# Designing a nanobody against a Larkinella lipocalin-like protein

Target, a lipocalin-like protein from Larkinella: MKKVLLFLFVLIAFAACKKDNNDPQPDEKPVATPAEKVAGTYKLSSFHFIEGANEVELPTLPLVEGGKTVASGTAKMTKKSDGKVGLDLSLFIEGEGNVSLLEDQVIEVREVGSNFGLYVDGQRIGDADGGFIIFNISEKDPDTGEELKLAFNAKK

Starting binder: QVQLQESGGGLVQAGGSLRLSCATSTHISNLQGLAWFRQAPGKEREFVAVLKWLWDTPDYANSVKNRFTISRDNAKNTVYLQMNSLKPEDTAVYYCAALKNILSFRRGSSYKNWGQGTQVTVSS

Here is the predicted structure of the unmutated complex.
Amino acid sequence: MKKVLLFLFVLIAFAACKKDNNDPQPDEKPVATPAEKVAGTYKLSSFHFIEGANEVELPTLPLVEGGKTVASGTAKMTKKSDGKVGLDLSLFIEGEGNVSLLEDQVIEVREVGSNFGLYVDGQRIGDADGGFIIFNISEKDPDTGEELKLAFNAKK
Amino acid sequence: QVQLQESGGGLVQAGGSLRLSCATSTHISNLQGLAWFRQAPGKEREFVAVLKWLWDTPDYANSVKNRFTISRDNAKNTVYLQMNSLKPEDTAVYYCAALKNILSFRRGSSYKNWGQGTQVTVSS
Repeated sequence: MKKVLLFLFVLIAFAACKKDNNDPQPDEKPVATPAEKVAGTYKLSSFHFIEGANEVELPTLPLVEGGKTVASGTAKMTKKSDGKVGLDLSLFIEGEGNVSLLEDQVIEVREVGSNFGLYVDGQRIGDADGGFIIFNISEKDPDTGEELKLAFNAKK
Repeated sequence: QVQLQESGGGLVQAGGSLRLSCATSTHISNLQGLAWFRQAPGKEREFVAVLKWLWDTPDYANSVKNRFTISRDNAKNTVYLQMNSLKPEDTAVYYCAALKNILSFRRGSSYKNWGQGTQVTVSS
């Protein structure tokens, strides 16, 4: 975490290295929370969805044919609390229109080194740095063994 | 926004059949899917069936598989739950709800716009 330590040294280097009577009040300089750093609207650069035998794979997005966007996607992360965001995930597909896949899906955001881990129900399902998202969750139905996978990469 | 209204509940003898309806206030093509959940007295609400729009894919709880069938009629903005070979254990209030998160479709937290419910009572 050298960047964070250097940032902290820059912030306090002009104020002094030791306690004094003029220490700034806590919270005078707001520090962006993990949720605030990850929040924003991201454009999908890839998408992969599997449900049993059915599959949609879009290895590159947006998909453009003849100068016209025929497929694209959006991931919007909205702060819910300091360590949580709601994820709205949608695709645009020519002929189908807009398809919403997730609406306010709660994602826990935790610092991991210089980046952020993304968690659902305590399981790490992705990574983010505030400028890009890697998201990949997959499950198997415990009764049928059928695969359910939702994966995307996205950037601002 | 989306309003869901269940109907078709009632009293039926074991082995009988009943069809529930869930009517929507909007075109059902604007949704990701519709599901039925049920809650018996003193028990937690449990998943029964979902119809997901992307591939028109039904999924069922094991306890109702092969006895219940979920279907839709787009012209009527309605989803149906055909319940056959009913058992006393099927007695519950049945709720419909709109799917909002496709990954955890068996969890109630992946649903919104819950209806008011319709009572199904199966006598032995």

All structures and outcomes here are computed predictions that have not been verified by measurement.

## Candidate 1

Problem: In the binder's CDR3 loop, Ile102 rests against target Phe49 and Leu101, sharing a backbone hydrogen bond with the latter, and Arg107 forms a salt bridge with target Asp121. Do I102V and R107K confer improved recognition?

Solution: Yes, predicted recognition improves, and this becomes the current lead. Both conservative substitutions keep the same contacts, leaving the source of the gain unclear.

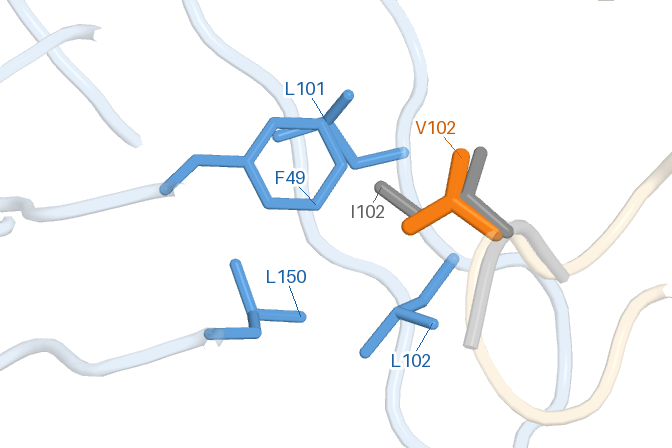
I102V beside target Phe49 and Leu101, with the old side chain gray, the new one orange and target residues blue. Dashes in these pictures mark polar contacts in a single prediction; a bond that most other predictions lack is treated as absent in the text.

## Candidate 2

Problem: Binder Asn101 touches target Leu102 and hydrogen-bonds to the backbone of target Glu103, the salt-bridge partner of binder Lys112. Is N101Y with K112H harmful or helpful?

Solution: Very harmful, apparently. The binder can no longer be placed reliably, so its contacts are unknown. Tyrosine's bulk or histidine's weaker charge could be responsible.

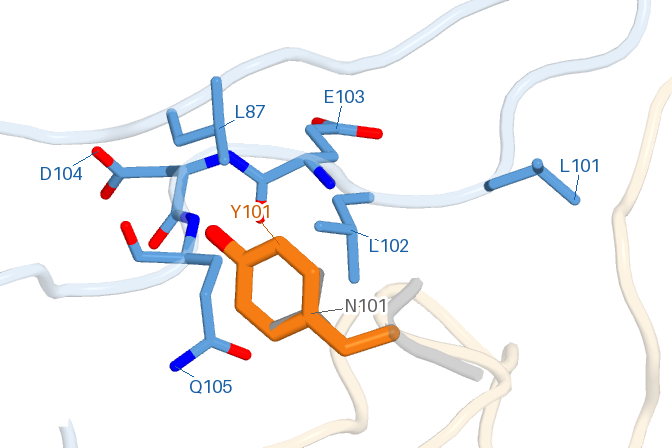
N101Y, overlaid on the current lead's pose, near target Leu102 and Glu103.

## Candidate 3

Problem: Binder Phe105 grazes target Glu51 and Asp141, while Lys112 pairs with target Glu103. If we introduced F105Y and K112D, should we expect improvement?

Solution: No, expect a steep decline. Neither new residue keeps a consistent contact. Placing a negative charge near target Glu103 is a plausible cause, though not isolated here.

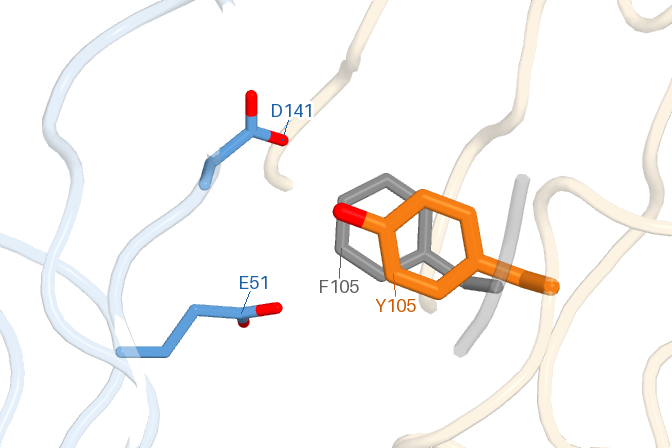
F105Y near target Glu51 and Asp141.

## Candidate 4

Problem: In CDR2, binder Trp55 lies across target Phe49, Glu51, Asn54, Glu55 and Val56. Does W55I confer improved recognition?

Solution: No, predicted recognition worsens sharply. Ile55 reaches only target Phe49 and Asn54, and a new hydrogen bond from binder Thr57 to that asparagine does not compensate. Isoleucine probably cannot cover these strands as tryptophan's broad ring does.

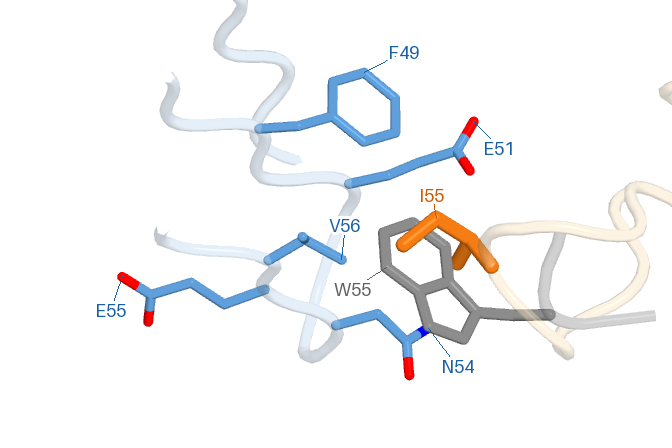
W55I with target Phe49, Asn54 and Val56.

## Candidate 5

Problem: In CDR1, binder Gln32 sits against target Ser100. Is Q32R harmful or helpful?

Solution: Harmful, apparently. Arg32 leans on target Val99 instead, suggesting that a longer, charged side chain fits this uncharged spot less well.

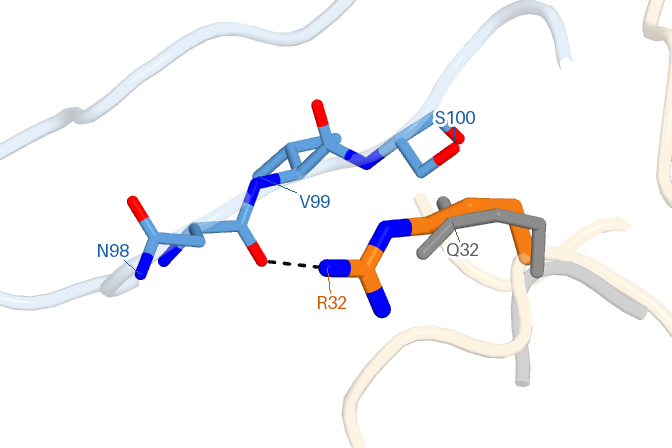
Q32R beside target Val99 and Ser100.

## Candidate 6

Problem: Binder Ser104 only brushes target Glu139 and Leu148. Should we expect S104G to improve the binder?

Solution: No, expect no meaningful change, so serine stays. Gly104 makes no lasting contact, and the serine side chain probably contributes little.

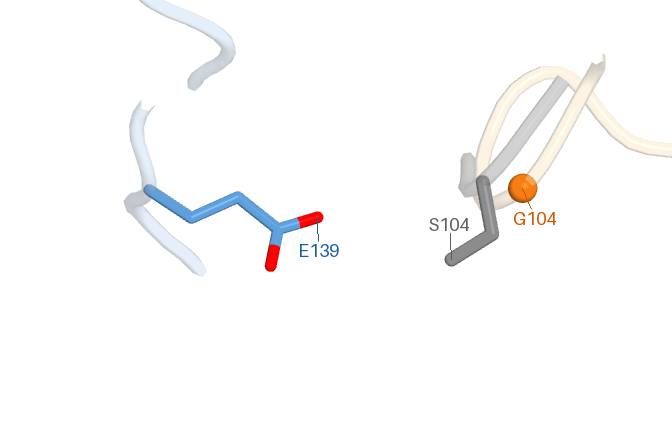
S104G near target Glu139.

## Candidate 7

Problem: Binder Leu103 nestles among target Leu102, Ile137, Leu148 and Leu150, while Ser104 skims target Glu139 and Leu148. Do L103T and S104E improve recognition?

Solution: Yes, modelled recognition improves, and both join the current lead. The contacts do not explain why: Thr103 retains only target Leu150, and Glu104 approaches target Asp121, another negative charge.

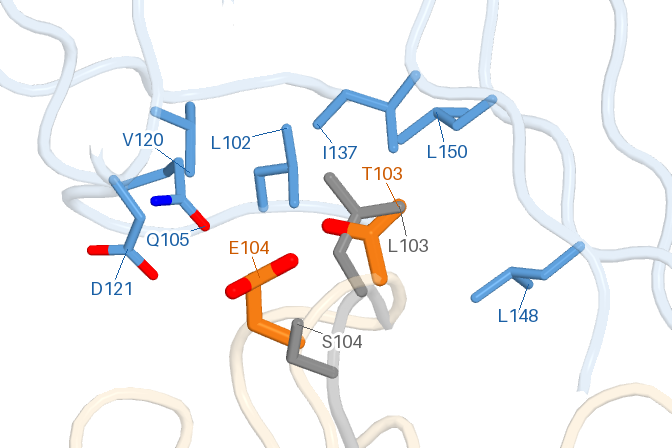
L103T and S104E with target Leu102, Asp121 and Leu150.

## Candidate 8

Problem: Binder Trp55 still spans target Phe49, Glu51 and Asn54 through Val56. Is W55I harmful or helpful in the updated lead?

Solution: Very harmful, by prediction. Ile55 keeps just target Phe49 and Asn54, again suggesting lost coverage. Binder Asp59 also comes near the like-charged target Glu51.

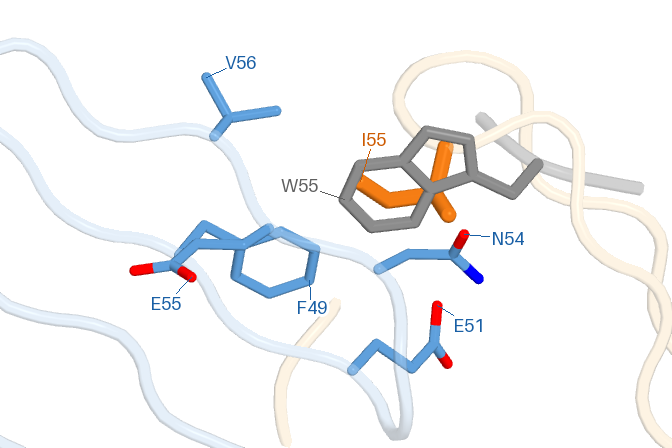
W55I with target Phe49, Glu51 and Asn54.

## Candidate 9

Problem: Binder Lys112 lies against target Glu103 in a salt bridge. If we introduced K112Q, should we expect improvement?

Solution: No, expect a decline. Gln112 hydrogen-bonds to the same glutamate but is neutral. Positive charge seems to matter, consistent with the candidates carrying histidine or aspartate here.

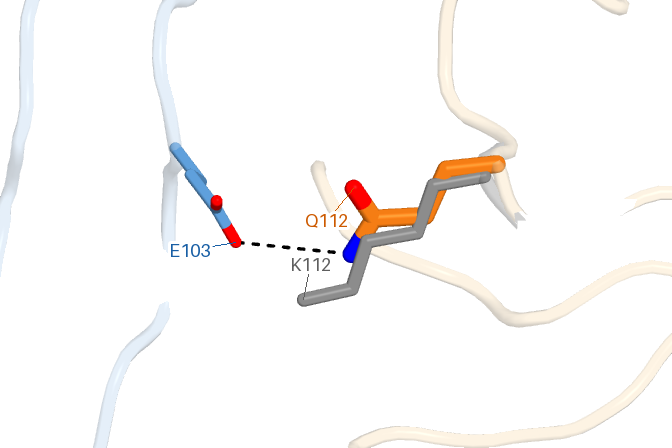
K112Q beside target Glu103.

## Candidate 10

Problem: Binder Thr103 touches target Leu150. Does T103I confer improved recognition?

Solution: Yes, predicted recognition improves, and the current lead takes Ile103. It meets target Leu102, Gln105, Ile137 and Leu150, while binder Asn101 and Glu104 gain hydrogen bonds to target Gln105. Isoleucine branches like threonine but is larger and nonpolar, which likely suits this mostly hydrophobic patch.

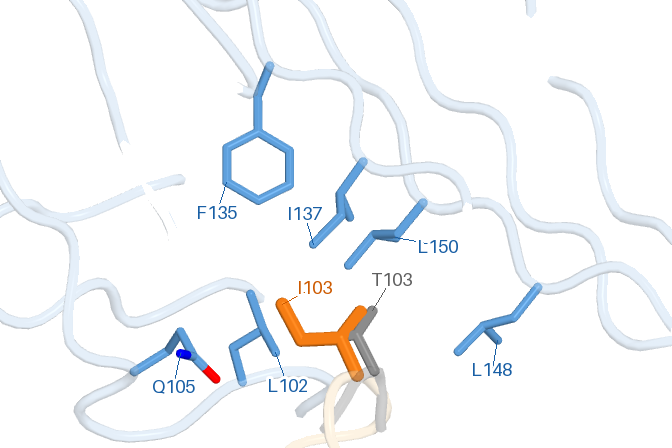
T103I among target Leu102, Gln105, Ile137 and Leu150.

## Candidate 11

Problem: Binder Phe105 now rests on target Leu148. Is F105Y alone harmful or helpful?

Solution: Neither, apparently, and phenylalanine stays. Tyr105 keeps that contact, so its hydroxyl seems tolerated. This points toward K112D as the trouble in candidate 3, although neighboring residues have since changed.

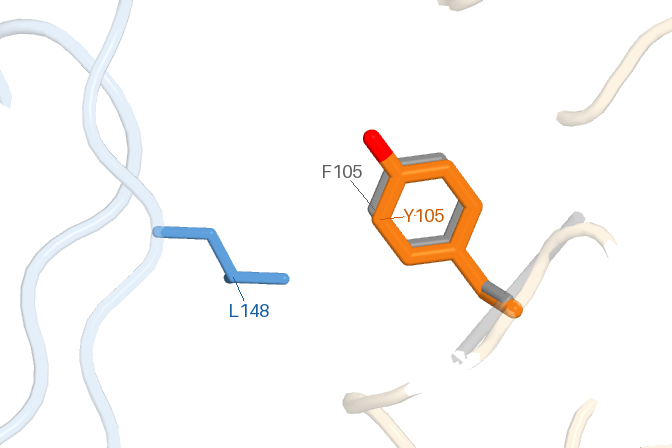
F105Y beside target Leu148.

## Candidate 12

Problem: With Ile103 in the binder, Trp55 covers target Phe49, Glu51 and Asn54 through Val56. Should we expect W55I to bring improvement here?

Solution: No, expect a large decline. Ile55 touches only target Glu51 and Asn54, and binder Gln32 loses its packing against target Ser100. The partners differ, but isoleucine again appears too small.

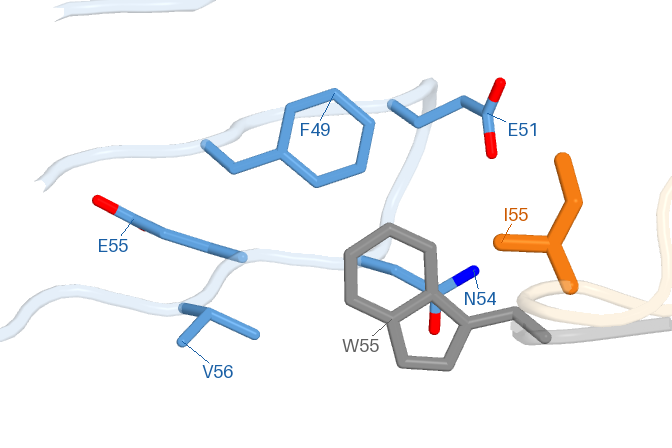
W55I with target Glu51, Asn54 and Glu55.

## Candidate 13

Problem: Binder Gln32 touches target Ser100 and hydrogen-bonds to its backbone, while binder Ser110 grazes target Gln105. Do Q32R and S110G improve recognition?

Solution: No, computed recognition worsens. Arg32 contacts target Val99 and Ser100 without the hydrogen bond, Gly110 has no stable partner, and binder Glu104 shifts its packing from target Val120 to Gln105. Arginine is suspect given candidate 5, but glycine may contribute.

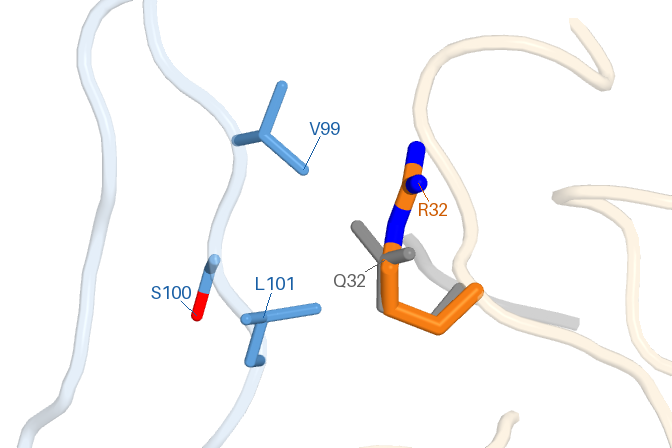
Q32R with target Val99, Ser100 and Leu101.

## Candidate 14

Problem: Binder Trp55 covers its usual patch around target Phe49. Binder Glu104 hydrogen-bonds to target Gln105 and touches Val120, near Asp121. Is W55I with E104G harmful or helpful?

Solution: Very harmful, apparently. Ile55 holds only target Phe49 and Asn54, Gly104 merely skims target Glu139 and Leu148, and binder Lys100 loses a hydrogen bond to target Glu103. Removing tryptophan could account for the drop, so glycine's effect is unresolved.

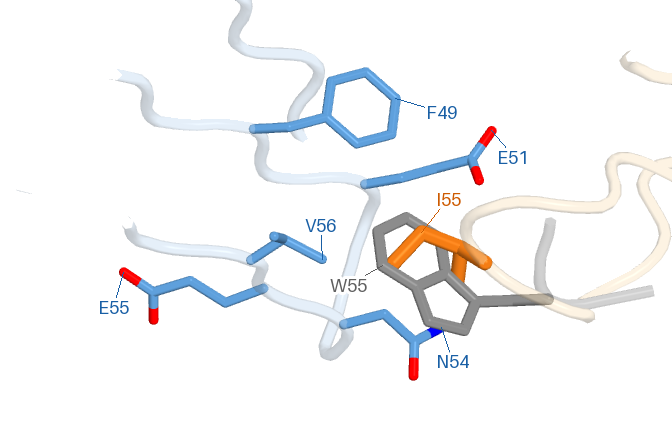
W55I beside target Phe49 and Asn54.

## Candidate 15

Problem: Binder Lys100 presses against target Glu103 and hydrogen-bonds to its backbone. If we introduced K100P, should we expect improvement?

Solution: No, expect a severe decline. Pro100 keeps only the bond between backbones. Binder Lys112 trades target Glu103 for Asp104, approaching the positive target Lys80, and binder Gln32 and Phe105 also lose contacts. Proline's rigid ring may distort CDR3 and shift the wider interface.

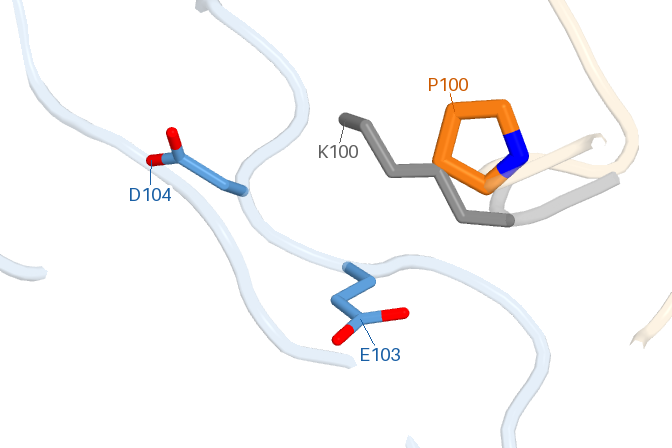
K100P near target Glu103 and Asp104.

## Candidate 16

Problem: Binder Val102 touches target Phe49 and Leu101, pairing with the latter's backbone. Does the reversion V102I improve recognition?

Solution: No, predicted recognition is essentially unaffected, and valine stays. Ile102 keeps those contacts and adds target Leu150. Either side chain seems adequate for this nonpolar surface.

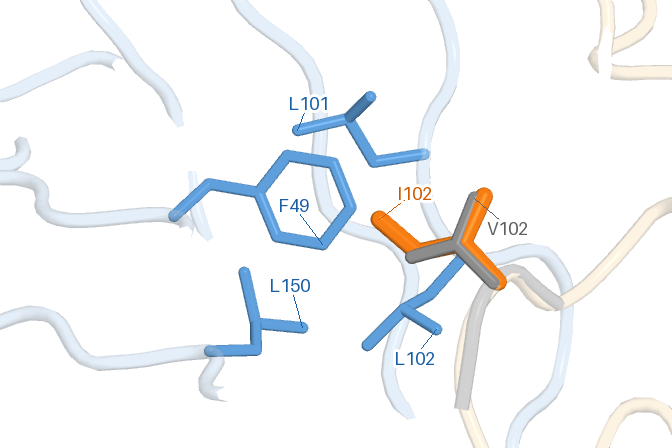
V102I with target Phe49, Leu101 and Leu150.

## Candidate 17

Problem: Binder Lys52 forms a salt bridge with target Glu51, while binder Asp59 sits near the like-charged target Asp141 and Glu146. Is K52W with D59Y harmful or helpful?

Solution: Harmful, apparently. Trp52 contacts target Phe49, Glu51 and Leu148, while Tyr59 scarcely reaches target Glu51, Asp141 and Glu146. The lost salt bridge may outweigh added packing and reduced repulsion, though neither substitution is tested alone.

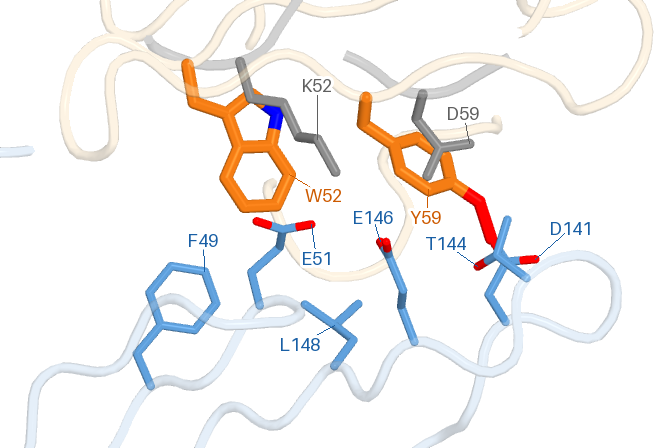
K52W and D59Y with target Phe49, Glu51, Asp141 and Glu146.

## What the predictions favor

Candidate 10 is the best design overall and is predicted to be far better than the start. It carries I102V, L103I, S104E and R107K, all in CDR3.

Final sequence: QVQLQESGGGLVQAGGSLRLSCATSTHISNLQGLAWFRQAPGKEREFVAVLKWLWDTPDYANSVKNRFTISRDNAKNTVYLQMNSLKPEDTAVYYCAALKNVIEFRKGSSYKNWGQGTQVTVSS

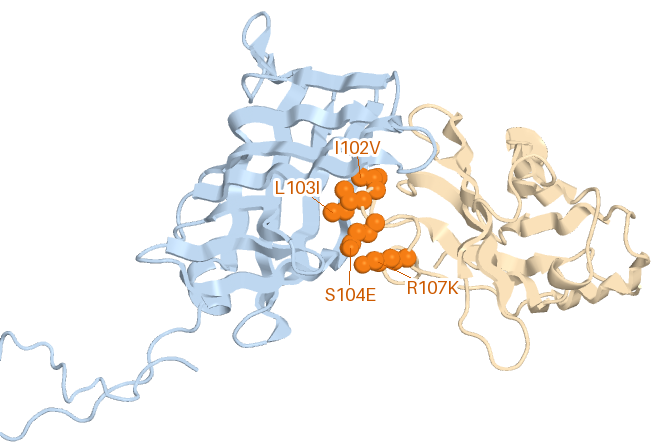
The final complex, with the target pale blue, the binder pale orange and side chains that differ from the start as orange spheres.

The predictions favor a binder that covers the target's strands with nonpolar surface. That means tryptophan's broad ring at binder position 55, valine or isoleucine at 102 with its backbone paired to target Leu101, and isoleucine over threonine at 103. Phenylalanine and tyrosine serve about equally at 105.

Around this core, they favor positive side chains facing the target's acidic residues. The clearest case is binder Lys112 with target Glu103. Binder Lys52, Arg106 and Lys107 likewise pair with target Glu51, Asp141 and Asp121, though their separate contributions are untested. Binder Gln32, Lys100, Asn101 and Glu104 supply hydrogen bonds along the target strand from Ser100 to Gln105.

The predictions argue against shrinking binder Trp55 to isoleucine, removing the positive charge at 112, or placing proline at 100 or arginine at 32. Bulky aromatics at binder positions 52 and 101 also look risky, although that evidence comes only from paired substitutions.